# Fitting an antibody Fv to FitB

The surface this antibody covers on FitB, a probable ribonuclease from Micrococcales, is built from helices and their adjoining loops. One part offers mostly nonpolar side chains, while the other mixes acidic groups with arginine, phenylalanine and histidine. Nothing here is measured at the bench: structures and effects on binding alike are computed predictions.

Target sequence: MSASGLLLDSDVLAEIRKATPDPKVVAFLRRRAYKHLYISVLSVGELKGLYPYPETDRWIAELLDRFADHIINVDARVSLEWTGRSAPRGIHSHGRKDAEPLPTAALEGLMAASAQAHDLEIVSSKAEVYRSWGVPAVNPWIED

Starting Fv: VH: QVQLQESGPGLVKPSETLSLTCTVSGFSISGYYLHWVRQAPGKGLEWLGVINTIVGEIYNTPFTSRLTISVDTSKNQFSLKLSSVTAADTAVYYCARGTITPIDHWGQGTLVTVSS VL: EIVLTQSPDFQSVTPKEKVTITCRASQSVRSFLHWYQQKPDQSPKLLIKHASTLVSGIPSRFSGSGSGTDFTLTINSLEAEDAATYYCQQSNNYPHTFGQGTKLEIK

HC and LC mark the antibody's heavy and light chains, and residues without a prefix belong to the target. Numbering is sequential along each chain shown.

In the starting model, CDR-H2 covers the nonpolar part, with HC I54 against I16, HC V55 against L29 and A33, and HC I58 against A33 and Y34. On the more polar side, HC Y32 and HC R97 engage D65, while HC I100 rests on F67 and H70. The light chain meets Y34, H36, D69 and H70. This design is the current lead as the trials begin.

## Trial 1: HC G56E and HC T101K

Combining HC G56E in CDR-H2 with HC T101K in CDR-H3 gives a large predicted loss, so the starting design stays. The glycine originally grazes R30, and the threonine lies at the edge of A68, D69 and H70. The new charges look complementary to R30 and D69, yet the variant cannot be placed reliably on the target. One or both long side chains may lack room.

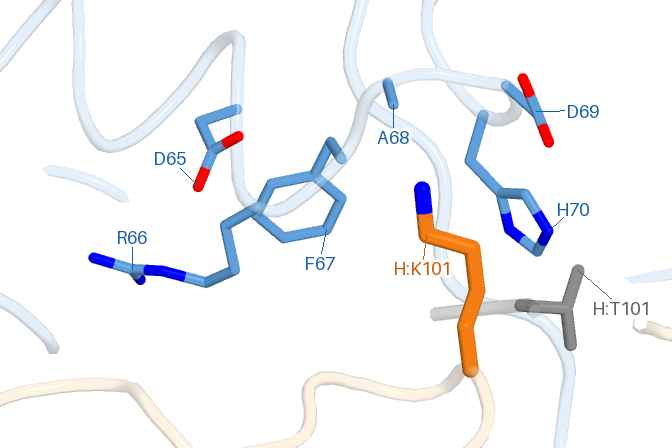
HC T101K is shown with the old side chain in gray, the new one in orange and target residues D65 through H70 in blue. Each close-up shows one of several predicted models, with close polar atoms joined by dashes; the description keeps to bonds found in a majority of the models.

## Trial 2: HC S30N and HC P102T

HC S30N in CDR-H1 and HC P102T in CDR-H3 are together predicted to improve binding, and the variant becomes the current lead. Asparagine only brushes R66, as serine does, and neither residue at HC 102 holds a steady target contact. Nearby, HC I100 gains packing against L37. Removing proline's backbone restraint may let the loop settle differently, but the two replacements cannot be credited separately.

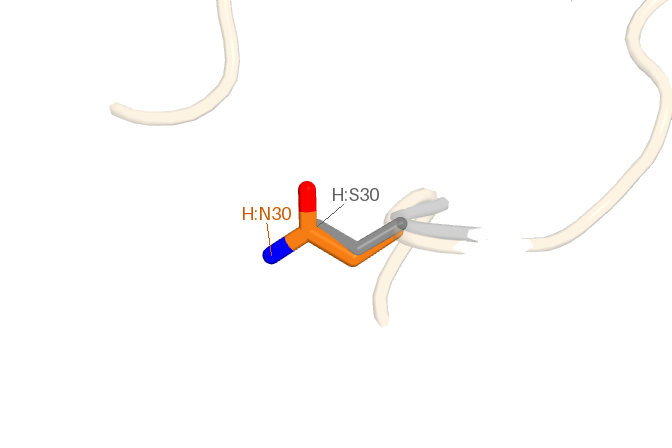
HC S30N appears with no target residue close enough to be drawn.

## Trial 3: HC V55D

With HC V55D, the modelled interaction gets much weaker, and the replacement is dropped. This CDR-H2 valine sits against L29 and A33, whereas the aspartate variant has no trustworthy bound arrangement. A carboxylate here would probably shed water without finding a polar partner in return.

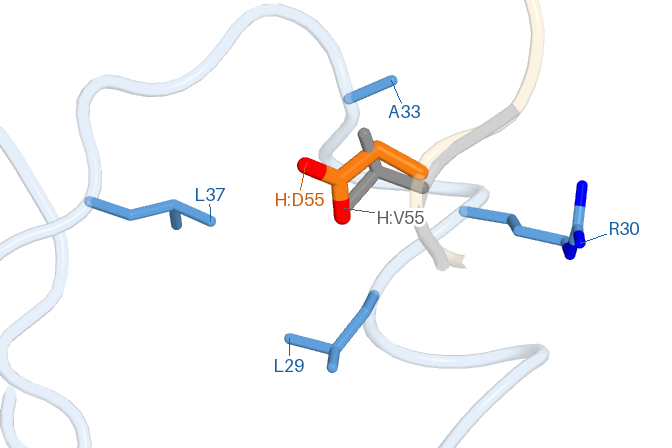
HC V55D is laid onto the earlier design's pose beside L29, R30, A33 and L37.

## Trial 4: HC T101K and LC Y94T

The pair HC T101K and LC Y94T is far inferior to the current lead by the score. In the lead, HC T101 leans on H70 and LC Y94, in CDR-L3, lies against Y34; the variant's contacts are uncertain. Threonine offers much less surface than an aromatic ring, which could be costly. The lysine is also suspect after trial 1, although neither trial isolates it.

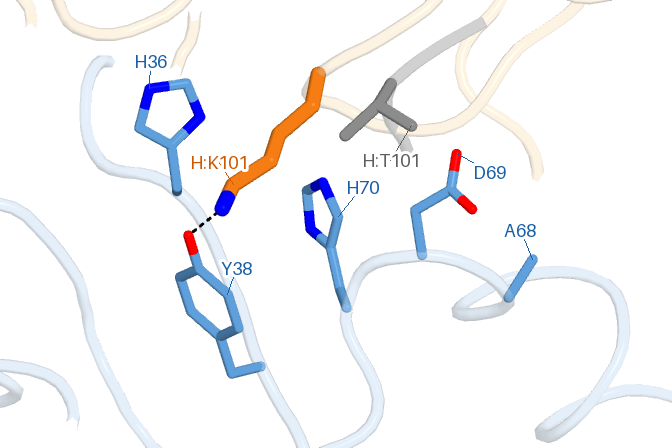
HC T101K is drawn with H36, Y38, A68, D69 and H70.

## Trial 5: HC I58L and LC Y94R

HC I58L with LC Y94R is predicted to impair binding severely, and neither is kept. Both original side chains touch Y34, and the isoleucine also reaches A33. No dependable complex emerges for the variant. Changing the branching of one neighbor of Y34 while charging another plausibly spoils the fit around that ring.

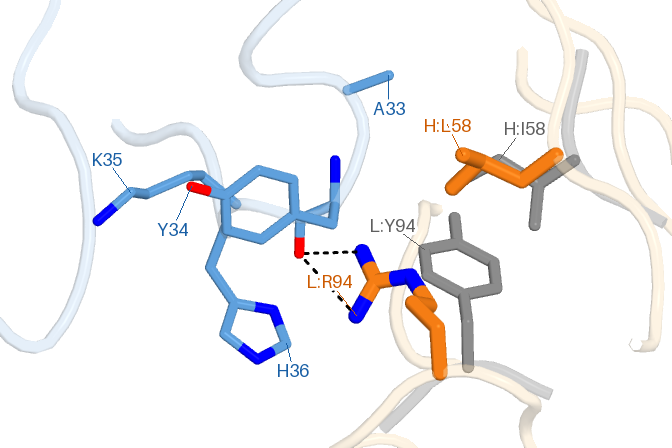
LC Y94R and HC I58L appear alongside A33, Y34, K35 and H36.

## Trial 6: HC N30I and HC I54L

Introducing HC N30I and HC I54L is computed to be strongly unfavorable, leaving the current lead in place. Beforehand, HC N30 scarcely reaches R66, while HC I54 contacts I16 and hydrogen-bonds to R30 through its backbone. The variant's placement is unresolved. Leucine preserves nonpolar character, so the trouble could be its shape or the loss of a polar group at HC 30.

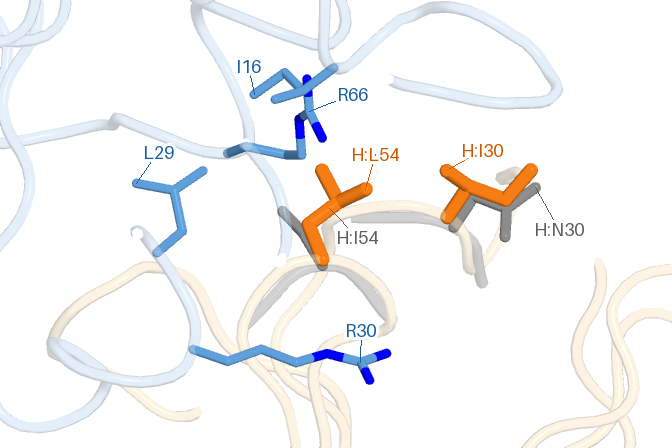
HC I54L and HC N30I are shown with I16, L29, R30 and R66.

## Trial 7: HC I54D and HC V55A

The adjacent replacements HC I54D and HC V55A bring a large predicted loss and are discarded. The original pair covers I16, L29 and A33. There is no reliable model of the new contacts, but charging one side chain and shortening the other would be expected to remove much of that nonpolar cover.

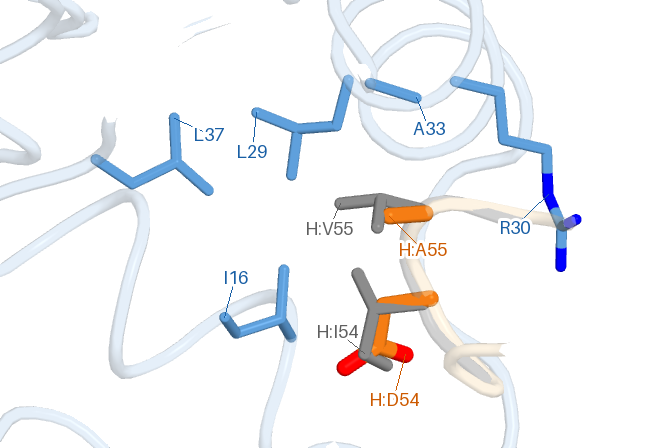
HC V55A and HC I54D are overlaid on the earlier design's pose with I16, L29, R30, A33 and L37.

## Trial 8: HC G31N

HC G31N alone is far inferior by the score, so glycine stays. Where this CDR-H1 glycine merely skims R66, asparagine makes a backbone hydrogen bond to it and both packs against and hydrogen-bonds to E62. HC S28 and HC Y32 also pick up E62. However, HC V55 loses L29, and both HC I58 and LC Y94 lose Y34. The Fv seems to shift toward E62 at the expense of more valuable packing.

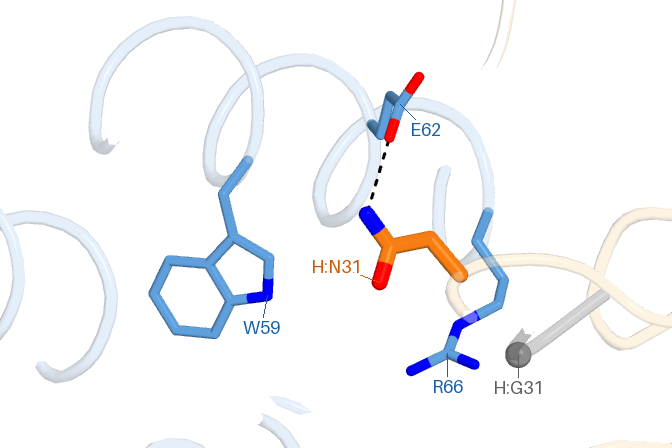
HC G31N is drawn beside W59, E62 and R66.

## Trial 9: HC I58V and LC F32P

When HC I58V accompanies LC F32P, the modelled interaction gets far weaker, and the current lead stands. The isoleucine ordinarily meets A33 and Y34, and the CDR-L1 phenylalanine lies against H36 and H70. The variant cannot be positioned with confidence. Valine has less reach, and proline removes the aromatic surface while constraining the backbone; either could account for the result.

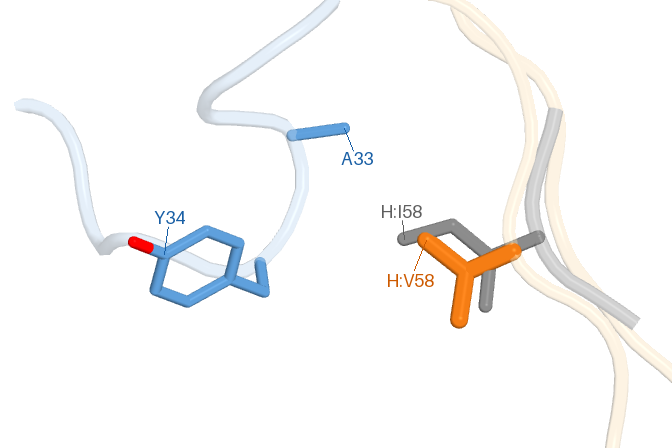
HC I58V appears next to A33 and Y34.

## Trial 10: HC G31R and HC V55P

HC G31R plus HC V55P is computed to be unfavorable and is not carried forward. Unlike glycine, arginine reaches W59 and forms a salt bridge with E62, but it also approaches the like charge of R17. HC S28 and HC Y32 again engage E62. Proline retains valine's contacts with L29 and A33, although neighboring HC I54 loses its backbone hydrogen bond to R30. Repulsion or an altered CDR-H2 backbone may outweigh the additions.

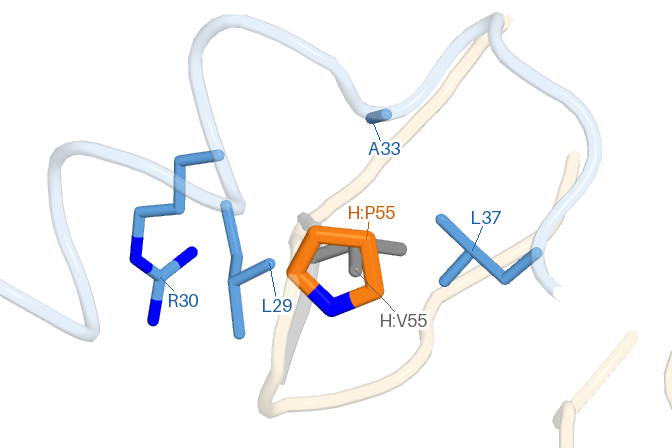
HC V55P is shown among L29, R30, A33 and L37.

## Trial 11: LC R30K

LC R30K leaves predicted binding essentially unchanged, and the current lead keeps its arginine. That CDR-L1 side chain lightly touches S4 and H36. Lysine grazes only S4, while LC N92 gains a hydrogen bond to H36. Exchanging positive side chains at the rim appears to matter little.

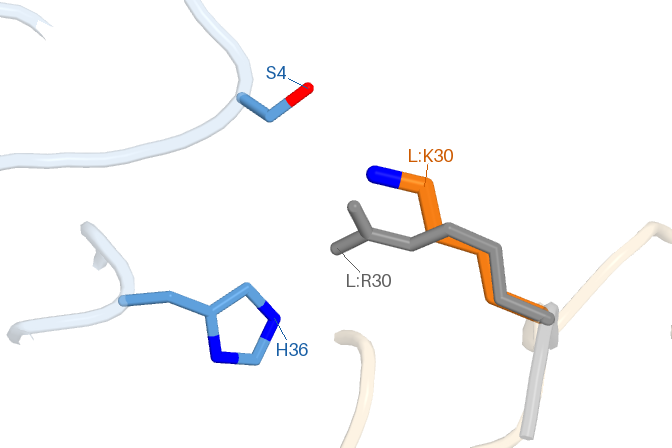
LC R30K is drawn with S4 and H36.

## Trial 12: HC T101S

HC T101S yields a predicted gain and joins the current lead. Threonine's packing against H70 gives way to hydrogen bonds from serine to D69 and the backbone of A68. Serine keeps the hydroxyl but lacks the methyl group, which probably lets it turn toward these partners. A site suited to a small polar residue would also fit both lysine results.

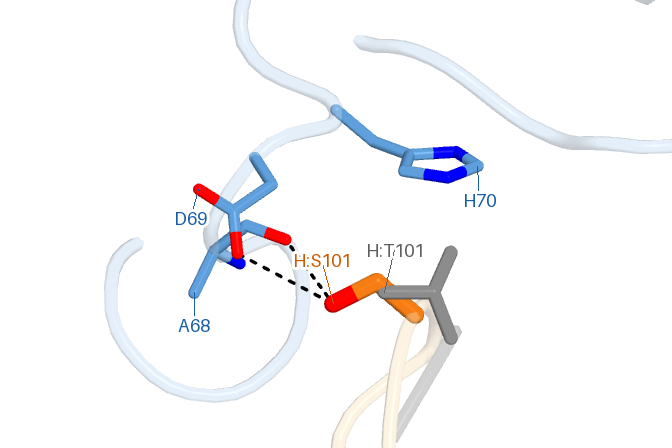
HC T101S appears beside A68, D69 and H70.

## Trial 13: HC V55D and HC G56K

Together, HC V55D and HC G56K are predicted to impair binding greatly, and both are set aside. The valine on L29 and A33 and the glycine near R30 become charged residues, and no credible bound position results. An adjacent lysine does not rescue the aspartate from trial 3, and may itself repel R30.

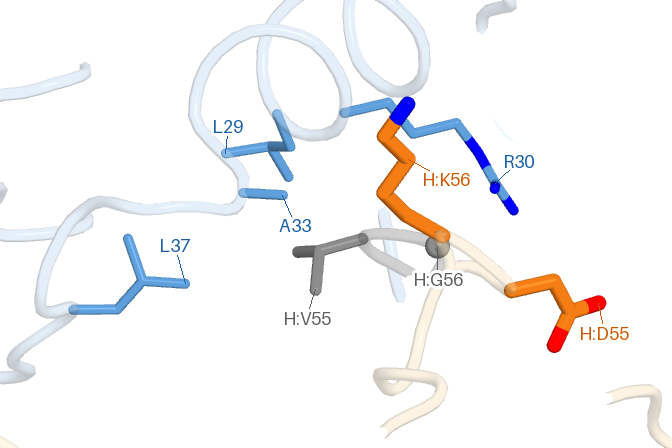
HC V55D and HC G56K are laid onto the earlier design's pose near L29, R30, A33 and L37.

## Trial 14: HC Y33W and HC I100V

With HC Y33W and HC I100V, the modelled interaction gets stronger, making this variant the current lead. The CDR-H1 tyrosine hardly reaches L37, whereas tryptophan packs against F67. Valine gives up isoleucine's L37 contact but keeps F67, H70 and the backbone-to-backbone hydrogen bond with R66.

Elsewhere, HC S101 loses its bond to A68 but settles against H70, and LC R30 gains a hydrogen bond to H36. HC V55 parts from A33, as does HC T99 from R66. A larger ring and a smaller aliphatic side chain may fit well together around F67, though their contributions are not separated.

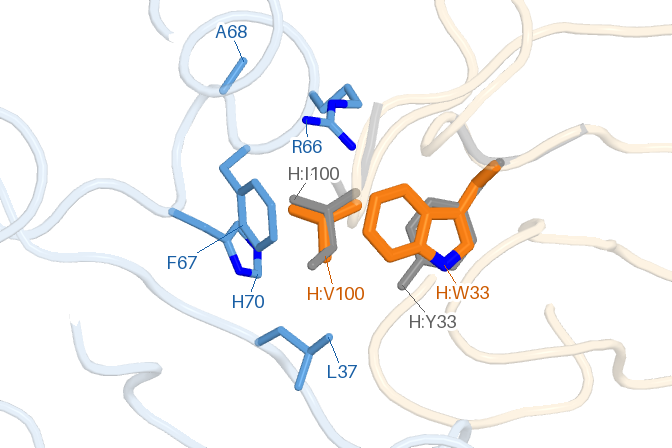
HC I100V and HC Y33W are shown with L37, R66, F67, A68 and H70.

## Trial 15: HC V100I and LC N92H

The reversion HC V100I, paired with LC N92H, is inferior by the score, so the current lead holds. Isoleucine recovers L37, and the CDR-L3 histidine preserves asparagine's backbone hydrogen bond to H36. HC W33 gains R66, but HC S101 loses its packing with H70 and LC R30 its bond to H36. Those losses may explain the outcome, and either replacement could cause them.

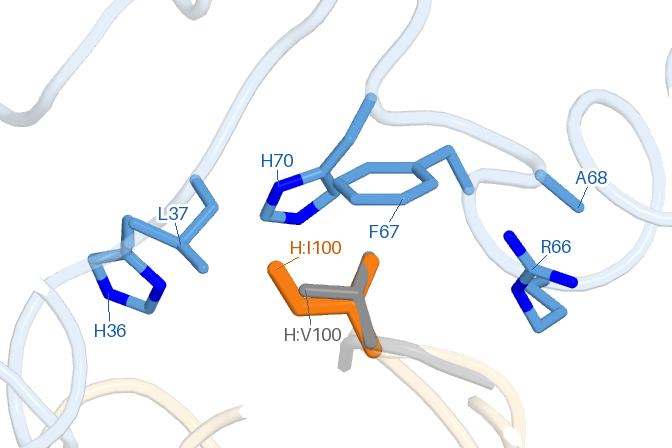
HC V100I is drawn among H36, L37, R66, F67, A68 and H70.

## Trial 16: HC G31L and HC T53S

HC G31L with HC T53S produces a predicted loss and is not adopted. Leucine turns glycine's glancing contact into packing against E62 and R66, HC S28 again bonds to E62, and HC I54 gains L29. In CDR-H2, however, serine lacks threonine's backbone hydrogen bond to R30. That missing bond, or the strain of accommodating leucine, could be responsible.

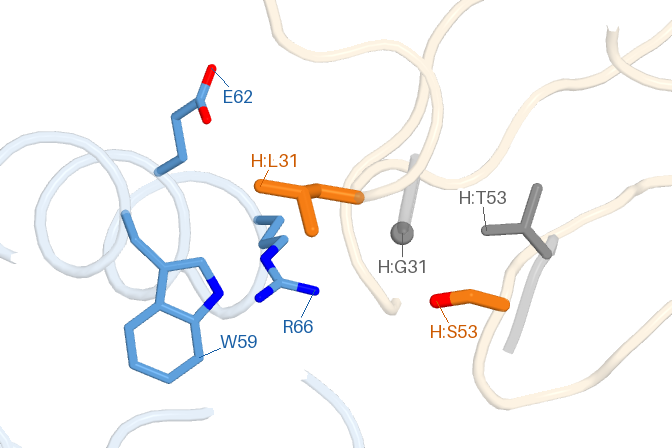
HC G31L and HC T53S appear with W59, E62 and R66.

## The final design

The best design overall comes from trial 14 and carries HC S30N, HC Y33W, HC I100V, HC T101S and HC P102T. It is far superior to the start by the score, and its interface is predicted with confidence.

Final Fv: VH: QVQLQESGPGLVKPSETLSLTCTVSGFSINGYWLHWVRQAPGKGLEWLGVINTIVGEIYNTPFTSRLTISVDTSKNQFSLKLSSVTAADTAVYYCARGTVSTIDHWGQGTLVTVSS VL: EIVLTQSPDFQSVTPKEKVTITCRASQSVRSFLHWYQQKPDQSPKLLIKHASTLVSGIPSRFSGSGSGTDFTLTINSLEAEDAATYYCQQSNNYPHTFGQGTKLEIK

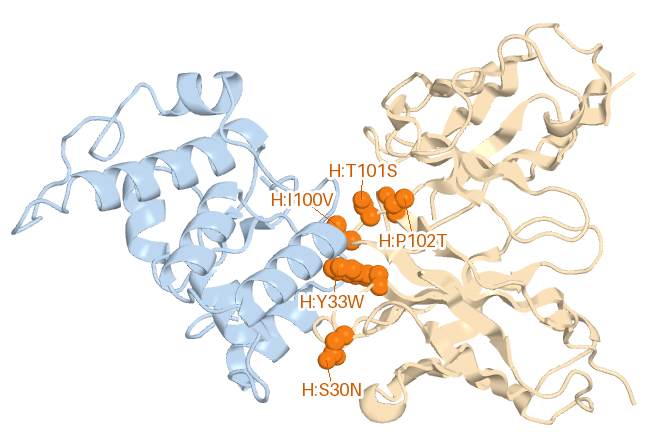
The whole final complex shows the target in pale blue, the binder in pale orange and side chains that differ from the start as orange spheres.

## What FitB wants from a binder

The predictions favor nonpolar side chains at HC 54, HC 55 and HC 58, facing I16, L29, A33 and Y34, although the HC 55 contacts fade in the final model. The aromatic rings of LC Y94 against Y34 and LC F32 against H36 and H70 look worth preserving, but neither is changed alone.

Around F67, the favored combination is HC W33 with HC V100, whose backbone pairs with R66. HC 101 does best with a small hydroxyl side chain, whose hydrogen-bond partner varies between models and is H70 in the final one. The acidic residues keep their starting partners: HC Y32 and HC R97 for D65, and LC K49 and LC H50 for D69.

The predictions disfavor aspartate at HC 55 and, on the weaker evidence of paired replacements, charges at HC 54, HC 56 and HC 101. They also favor leaving glycine at HC 31: every larger residue tried there adds contacts with E62, yet each belongs to a design with weaker predicted binding.